The starting design is an antibody Fv, a heavy chain (HC) paired with a light chain (LC), set against the Holliday junction resolvase RusA, a prophage-encoded endonuclease from Brevibacterium. All structures are models, and whether a change strengthens or weakens binding is a computed prediction that no experiment has checked.

Target sequence: MTELIVDIHKDMWQTANDRTHWARKAKRTKAVRLLANMTARSQKLTVPTPCIAIAQIGYLAADKSRVDVDNAQPTLKAVIDGITDAGAWADDDSKSVGEISYRRGPRSPVKDHYRIHLKFIDQHVPF

Starting design: VH: EVQLQQSGAELVKPGASVKLSCTASGFDDRFSYFHWVKQRPEQGLEWIGRINLSNGNTRYDPKFQGKATITADTSSNSAYLQVSSLTSEDTAVYYCARGLPSSFFLDYWGQGTSVTVSS VL: DIQMTQTTSSLSASLGDRVTISCRASQDREVLQNWYQQKPDGTVKLLIYYGWFLQSGVPSRFSGSGSGTDYSLTISNLEQEDVATYFCQQSFTAPLTFGGGTKLEIK

In silico complex, binder last:
Amino acid sequence: MTELIVDIHKDMWQTANDRTHWARKAKRTKAVRLLANMTARSQKLTVPTPCIAIAQIGYLAADKSRVDVDNAQPTLKAVIDGITDAGAWADDDSKSVGEISYRRGPRSPVKDHYRIHLKFIDQHVPF
Amino acid sequence: EVQLQQSGAELVKPGASVKLSCTASGFDDRFSYFHWVKQRPEQGLEWIGRINLSNGNTRYDPKFQGKATITADTSSNSAYLQVSSLTSEDTAVYYCARGLPSSFFLDYWGQGTSVTVSS
Amino acid sequence: DIQMTQTTSSLSASLGDRVTISCRASQDREVLQNWYQQKPDGTVKLLIYYGWFLQSGVPSRFSGSGSGTDYSLTISNLEQEDVATYFCQQSFTAPLTFGGGTKLEIK
């Protein structure tokens, strides 16, 4: 199983309902995207394509709402774009970006950080 | 409140080796990287390498490969830098610094250890 | 290796001034930059991480700006405690590299 863990400081985290000024959103998006790129490259990530992706979202200890799972979409999008920037997809047909299952994962073990734990499942049909 | 305490100043002869230590307190993360950074007199900062405290894995700047050895002792929350075959070019202040997992910045620094290589 | 260039090696300013320290990375692609302060006694601390984000405990008169390969550190309302050398740093690829530093003095 191919996996990637990205720990994202709370100052960089965005939700789908965030009403923050667009320029601050852009800076957060760029930082997360680059962080994911650097993380993928540092572990020499290669993701099978096509694949199913499962995102387990580790929230801060104080953050208990189930609605927060769906609100992770902007941050997760930035992570997927970073994986693409790193050239981590096995084929240049990196079309799994829009089809990701979201799940609440274990509480983040890193203080003041959310955790995105991506698990990639190869969809090659065995004979 | 993470604090990094480094060992005291060293005066050493050319050709010898020196081993510097860095001990963390206030440590609450399971996976942390200790980095070592060199600063020669009146010069900038050079990254030597890092060690993952939890598993002992290291990464070095190629320029220090074979010159520097980074080790760790998880039971004491300590990292060590050994610098071998000392020359005048090794006269510097050596800093340890902490990085969090998946982070690319150094959020806490030790006070630095002065190493003087003198004949 | 990515080279980090701070073209100003020293800077002199008055209390209350606003100063800006610039840094350029040698590569064409975007590089997020961190900023560190080294006090005269050798004490080093992180000020700004990933170009724009203020480290906990750092006064709000410090700020980061920039994009692409060009970033800056701005200090507003300069105070005596800000006498230090300021370093930019990239961590996009190993080895981690630092700018040459900008020494700030109060006249």

Numbering is sequential along each chain. Binder residues are marked HC or LC, and unmarked residues are the target's.

The light chain does most of the initial gripping, largely on a helical face. LC Tyr50, LC Trp52 and LC Phe53 gather around Met12 and the stretch from Lys27 to Leu35. LC Glu30 forms a salt bridge with Lys30, and LC Tyr49 hydrogen-bonds to His9. Further along, HC Phe104 and LC Phe92 share Met38. Each trial is built on and compared with the best design so far, the incumbent.

Q: What does LC Thr93Asp do at a CDR-L3 position with no stable target contact?

A: It is expected to help, and it is carried forward. The aspartate makes no lasting contact either, so contacts do not explain the gain. A negative charge near Arg41 may be welcome.

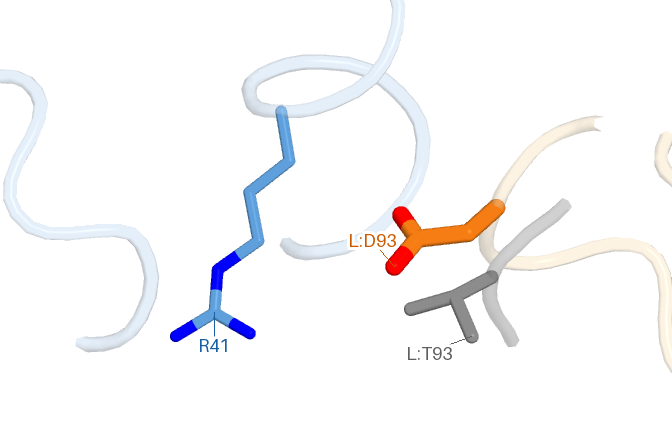
LC Thr93Asp beside Arg41, with the old side chain gray, the new one orange and the target blue. Throughout, dashed lines are the polar contacts of just the one model drawn; the text follows the consensus of the predictions, so the two can differ.

Q: How does HC Phe104Lys + LC Tyr50Gly + LC Phe92Ile fare? HC Phe104 covers Leu35, Met38, Thr39 and Ser42, LC Tyr50 meets Met12 and Leu35, and LC Phe92 meets Met38 and Arg41.

A: Predicted binding is far weaker, and no reliable pose emerges. Stripping aromatic rings from a largely nonpolar patch while adding a charge is a plausible cause, though the swaps cannot be judged separately.

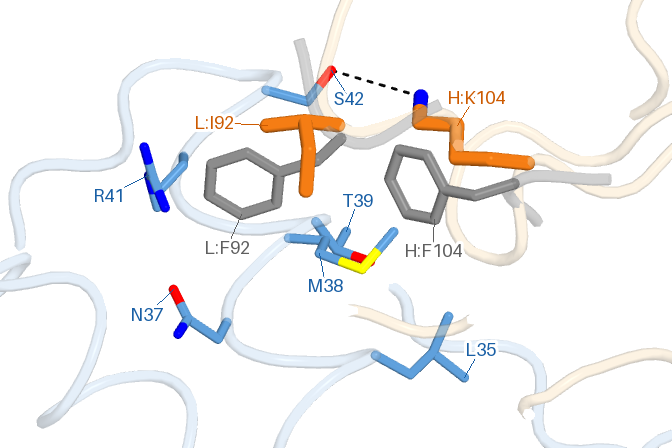
LC Phe92Ile and HC Phe104Lys with Leu35, Met38, Thr39, Arg41 and Ser42.

Q: What about HC Asp28Tyr + LC Glu30Phe + LC Phe92Asn? HC Asp28 grazes Pro109, LC Glu30 pairs with Lys30 and touches Leu34, and LC Phe92 lies against Met38 and Arg41.

A: The set is expected to hurt badly, and the binder's placement becomes uncertain. Giving up a salt bridge and an aromatic contact together may be too much.

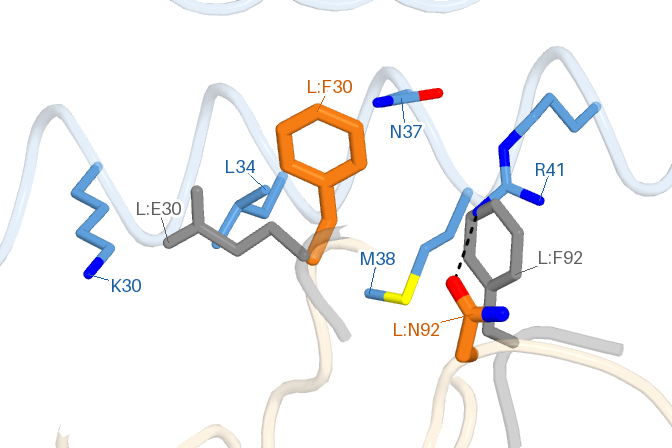
LC Phe92Asn and LC Glu30Phe with Lys30, Leu34, Met38 and Arg41.

Q: What follows from HC Asp28Ser + HC Ser103Asp + LC Tyr50Gly? The old HC residues only brush Pro109 and His113, respectively, while LC Tyr50 rests on Met12 and Leu35.

A: This is computed to be strongly unfavorable, with no dependable pose. Losing the tyrosine is the natural suspect, since glycine offers those nonpolar side chains nothing, but the HC swaps could contribute.

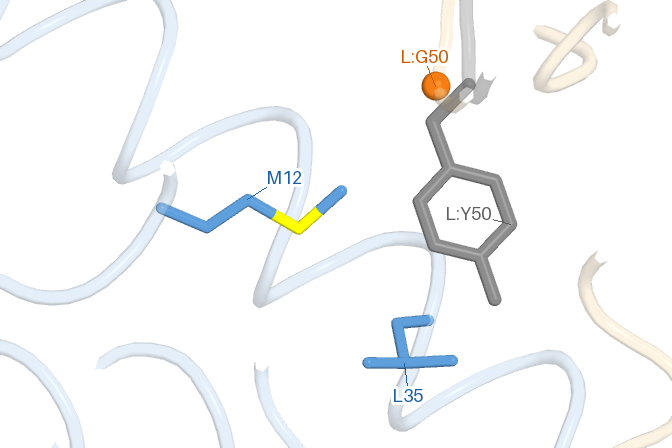
LC Tyr50Gly with Met12 and Leu35.

Q: LC Arg29, in CDR-L1, lies against Arg41, putting two positive charges close together. What does LC Arg29Ile do?

A: Predicted binding is much weaker, and the complex cannot be modelled with confidence. Charge repulsion alone would suggest the opposite. Perhaps the arginine's long side chain supplies useful packing or supports the loop's shape.

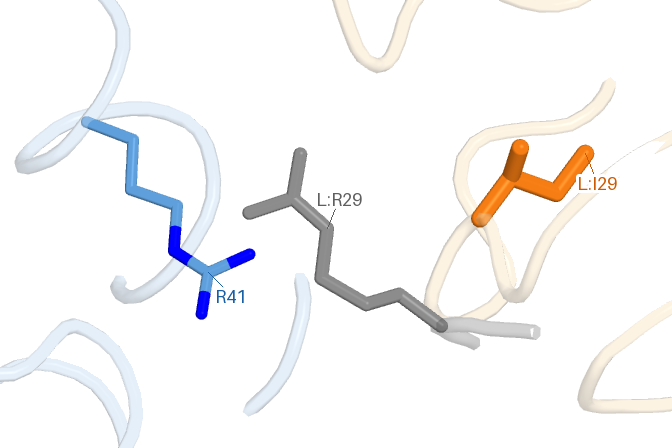
LC Arg29Ile near Arg41, with the variant overlaid on the incumbent's pose.

Q: How does HC Ser103Thr + LC Leu32Phe + LC Phe53Leu turn out? HC Ser103 skims His113, LC Leu32 touches Leu34 and Met38, and LC Phe53 contacts Asp11, Met12, Arg28 and Ala31.

A: Predicted binding is stronger, making this the incumbent, and the pose shifts. LC Phe32 spans Ala31, Leu34, Leu35 and Met38, LC Leu53 moves to His9, and HC Thr103 has no stable contact. HC Asp29 gains Pro109 and a salt bridge to Arg115, and HC Phe31 reaches Ile5. The LC contacts with Lys30 and the LC Tyr49 hydrogen bond disappear. Fuller coverage of the nonpolar helical face and a wider HC footprint probably outweigh those losses, though no single swap can be credited.

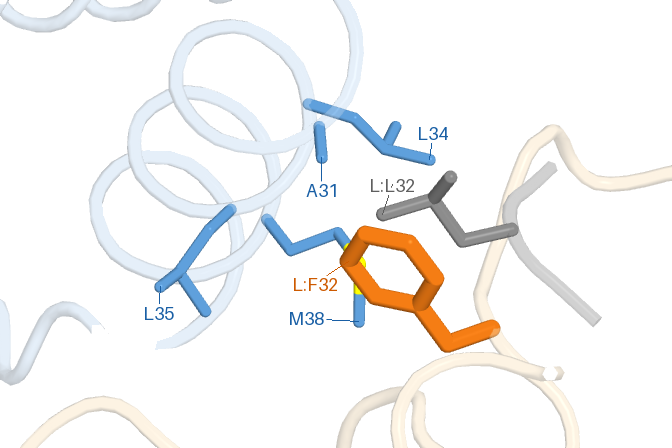
LC Leu32Phe with Ala31, Leu34, Leu35 and Met38.

Q: HC Phe31, in CDR-H1, sits against the strand residues Ile5 and His117. What does HC Phe31Tyr change?

A: Predicted binding is about the same, so the incumbent stays. The ring keeps the same partners, and the added hydroxyl apparently contributes little.

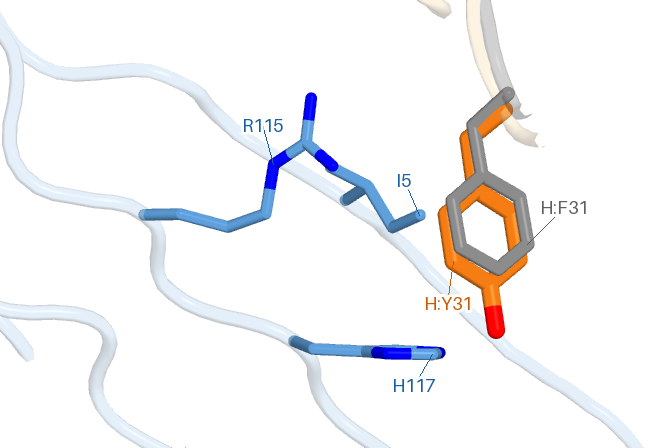
HC Phe31Tyr with Ile5, Arg115 and His117.

Q: What comes of HC Phe31Val + LC Tyr50Val + LC Leu53Thr? The old residues contact, in order, Ile5 and His117, Met12 and Leu35, and His9.

A: The combination is expected to hurt severely and yields no trustworthy pose. The replacements are all short and branch close to the backbone, so they may fall short of the target.

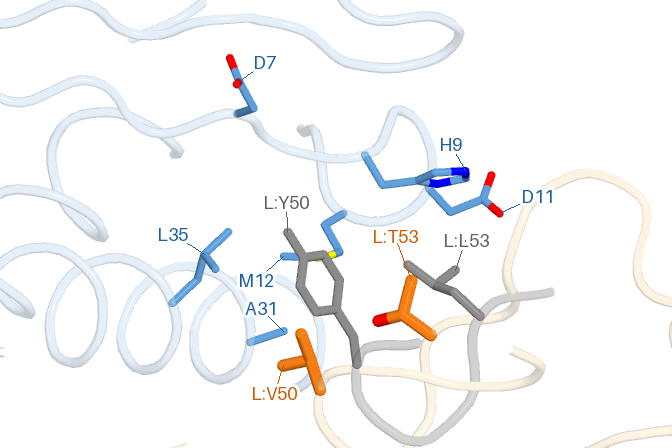
LC Tyr50Val and LC Leu53Thr with His9, Met12 and Leu35.

Q: What happens with HC Ser102Ile + HC Phe104Tyr + LC Tyr50Phe? HC Ser102, in CDR-H3, nestles against Val6 and Thr39, hydrogen-bonding to the Asp7 backbone and, through its own backbone, to Thr39. HC Phe104 touches Met38, Thr39 and Ser42, and LC Tyr50 touches Met12 and Leu35.

A: Predicted binding is far weaker, without a settled pose. Isoleucine may crowd the serine's niche, and its side chain cannot hydrogen-bond. The hydroxyls added and removed on the rings could matter too.

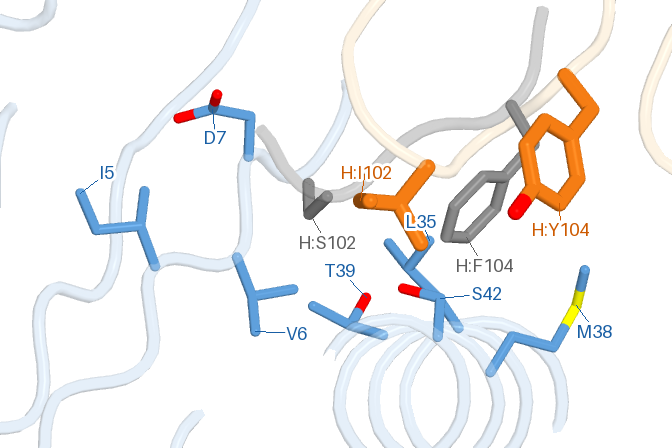
HC Ser102Ile and HC Phe104Tyr with Val6, Asp7, Met38, Thr39 and Ser42.

Q: LC Leu53, in CDR-L2, leans on His9. What is the effect of LC Leu53Ile?

A: It is computed to be roughly neutral and is not kept. Isoleucine holds the contact, and LC Tyr49 also settles against His9. Either isomer seems to suit the spot.

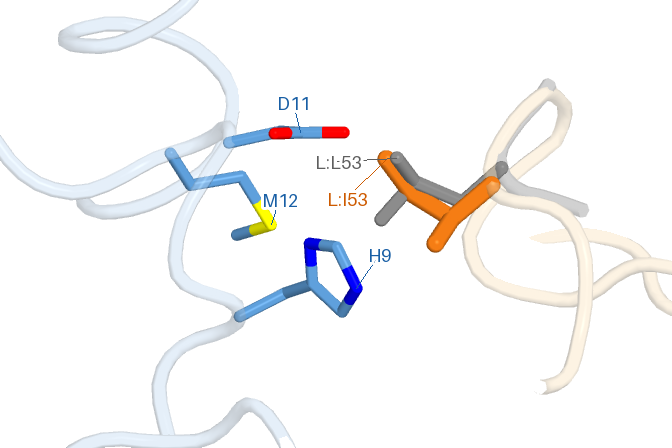
LC Leu53Ile with His9, Asp11 and Met12.

Q: How does HC Phe31Val + HC Pro101Gly + LC Phe32Ile compare? Both old HC residues touch Ile5, HC Phe31 also meets His117, and LC Phe32 covers Ala31, Leu34, Leu35 and Met38.

A: It is computed to be unfavorable. HC Val31 loses steady contact, HC Gly101 only grazes Asp7 and Val110, and LC Ile32 misses Ala31. The HC Asp29 salt bridge goes too. LC Glu30 regains Lys30 and LC Tyr49 its hydrogen bond, but these apparently cannot repay the thinner packing.

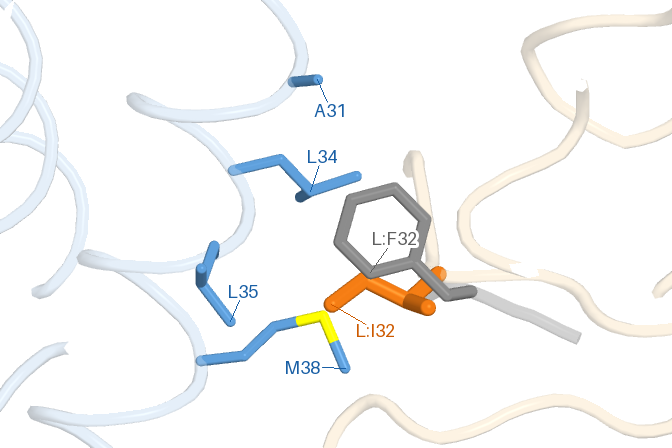
LC Phe32Ile with Ala31, Leu34, Leu35 and Met38.

Q: What does LC Leu53Ile + LC Ser91Ala + LC Ala94Leu bring? LC Leu53 touches His9, while in CDR-L3, LC Ser91 brushes Met38 and LC Ala94 has no regular partner.

A: The set is expected to help and becomes the incumbent. LC Leu94 reaches Ser42, while the other swaps keep their predecessors' contacts. HC Arg50 gains a hydrogen bond to the Ser42 backbone. The backbone bond to Arg41 passes from LC Glu30 to LC Phe92, and LC Val31 leaves Met38. Since LC Leu53Ile was neutral alone, the CDR-L3 pair is the likelier source, perhaps through a closer fit around Ser42.

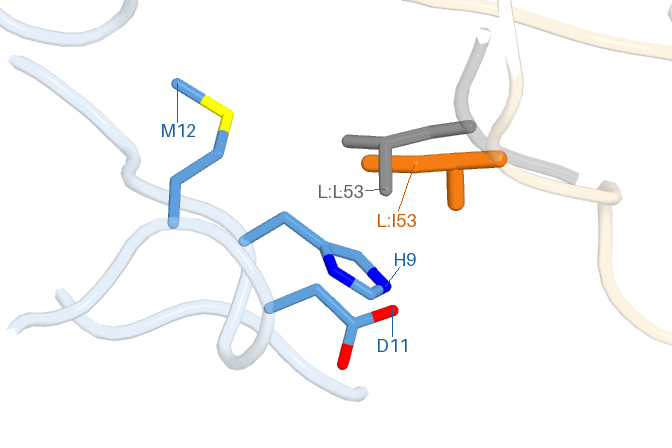
LC Leu53Ile with His9, Asp11 and Met12.

Q: What about HC Asn57Asp + HC Ser102Gly + LC Gln55Glu? Of the old residues, only HC Ser102 steadily engages the target, at Val6, Asp7 and Thr39.

A: Predicted binding is weaker. Glycine makes only glancing contacts, and neither new acid finds a partner. The lost hydrogen bonds may be responsible, but so may the added charge.

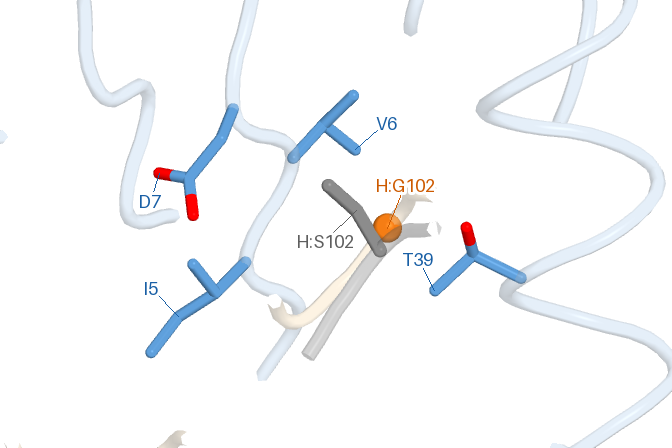
HC Ser102Gly with Ile5, Val6, Asp7 and Thr39.

Q: How does HC Pro101Tyr + LC Glu30Gln + LC Phe92Asp fare? HC Pro101 rests on Ile5, LC Glu30 now just skims Lys30 and Leu34, and LC Phe92 lies along Arg41, bonding to it through the backbone.

A: These swaps are expected to hurt. HC Tyr101 retains Ile5, LC Gln30 brushes Leu34, and LC Asp92 adds a salt bridge to Arg41, but HC Arg50 loses its bond to the Ser42 backbone. The new charge pair may not make up for the missing ring or proline's stiffening of the loop.

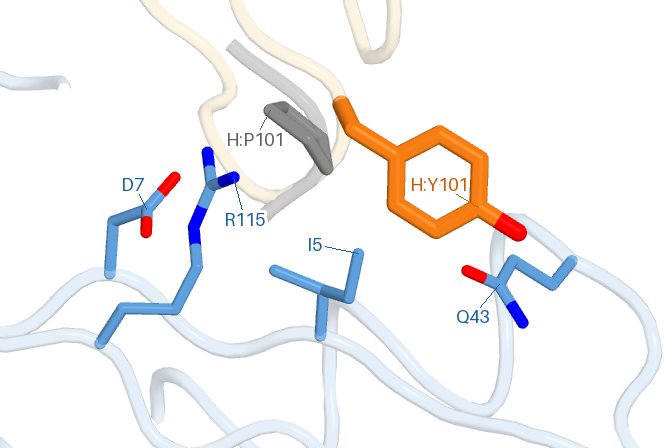
HC Pro101Tyr with Ile5, Asp7, Gln43 and Arg115.

Q: What results from HC Arg50Asn + LC Val31Leu + LC Tyr50Trp? HC Arg50, in CDR-H2, hydrogen-bonds to the backbone and side chain of Ser42, LC Val31 grazes Leu34, and LC Tyr50 contacts Met12 and Leu35.

A: The result is computed to be unfavorable. Tryptophan keeps the tyrosine's partners, but HC Asn50 and LC Leu31 have no stable contact. Asparagine is probably too short to reach Ser42, which could account for the decline.

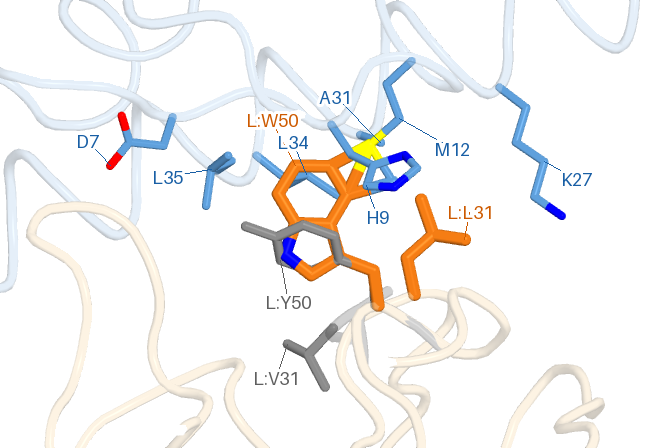
LC Tyr50Trp and LC Val31Leu with Met12, Leu34 and Leu35.

Q: What does HC Phe31Tyr do in the present incumbent, where the ring still meets Ile5 and His117?

A: Predicted binding is essentially unchanged, and phenylalanine stays. The contacts again persist, suggesting that either ring serves.

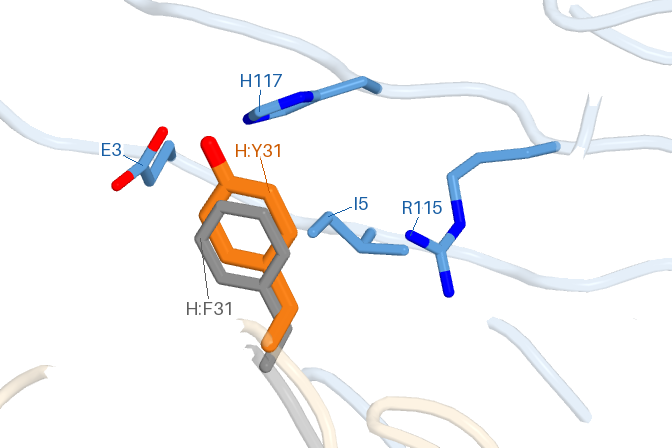
HC Phe31Tyr with Glu3, Ile5, Arg115 and His117.

Q: How does HC Leu100Ser + HC Ser102Gly + LC Glu30Phe turn out? HC Leu100 touches Val110, HC Ser102 engages Val6, Asp7 and Thr39, and LC Glu30 skims Lys30 and Leu34.

A: It is computed to be about neutral, so the incumbent stands. HC Ser100 hydrogen-bonds to Asp7 and Arg115, HC Gly102 bonds backbone to backbone with Asp7, and LC Phe30 finds no steady partner. HC Thr103 and HC Phe105 gain contacts, while LC Tyr50 loses Leu35. The new interactions seem to offset the old, so HC Ser102 is replaceable in some settings.

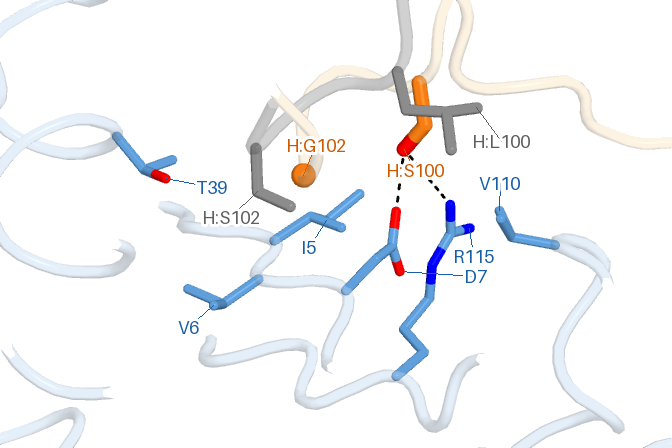
HC Ser102Gly and HC Leu100Ser with Val6, Asp7, Thr39, Val110 and Arg115.

The best design overall comes from trial 12 and differs from the start by HC Ser103Thr + LC Leu32Phe + LC Phe53Ile + LC Ser91Ala + LC Thr93Asp + LC Ala94Leu. Its predicted binding is far stronger than the starting design's, and its modelled interface is moderately confident.

Final design: VH: EVQLQQSGAELVKPGASVKLSCTASGFDDRFSYFHWVKQRPEQGLEWIGRINLSNGNTRYDPKFQGKATITADTSSNSAYLQVSSLTSEDTAVYYCARGLPSTFFLDYWGQGTSVTVSS VL: DIQMTQTTSSLSASLGDRVTISCRASQDREVFQNWYQQKPDGTVKLLIYYGWILQSGVPSRFSGSGSGTDYSLTISNLEQEDVATYFCQQAFDLPLTFGGGTKLEIK

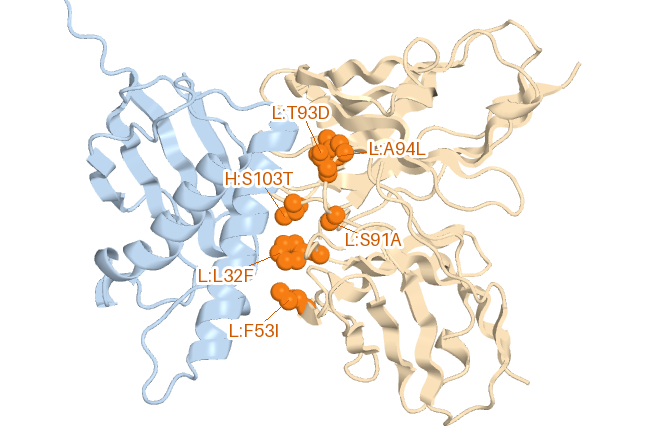
The final complex, with the target pale blue, the binder pale orange and side chains that differ from the start as orange spheres.

For this target, the predictions favor aromatic cover over the nonpolar patch of Met12, Ala31, Leu34, Leu35 and Met38, supplied by LC Phe32, LC Tyr50 and HC Phe104. Beside it, they favor a mixed grip on Arg41 and Ser42: packing from LC Phe92 and LC Leu94, hydrogen bonds from the long HC Arg50, and an acid at LC Asp93, which forms a salt bridge with Arg41 in the final model.

On the strands, they favor phenylalanine or tyrosine at HC 31 against Ile5 and His117, an acid at HC 29 facing Arg115, and leucine or isoleucine at LC 53 against His9. HC 102 appears to suit a small residue, provided CDR-H3 keeps hydrogen bonds to Asp7.

The predictions argue against shrinking several interface aromatics at once, putting bulk at HC 102, or replacing LC Tyr50 or LC Phe92, although all that evidence comes from combined swaps. The one large predicted loss traced to a single swap is LC Arg29Ile, so they favor keeping that arginine despite the like charge near it in the starting pose.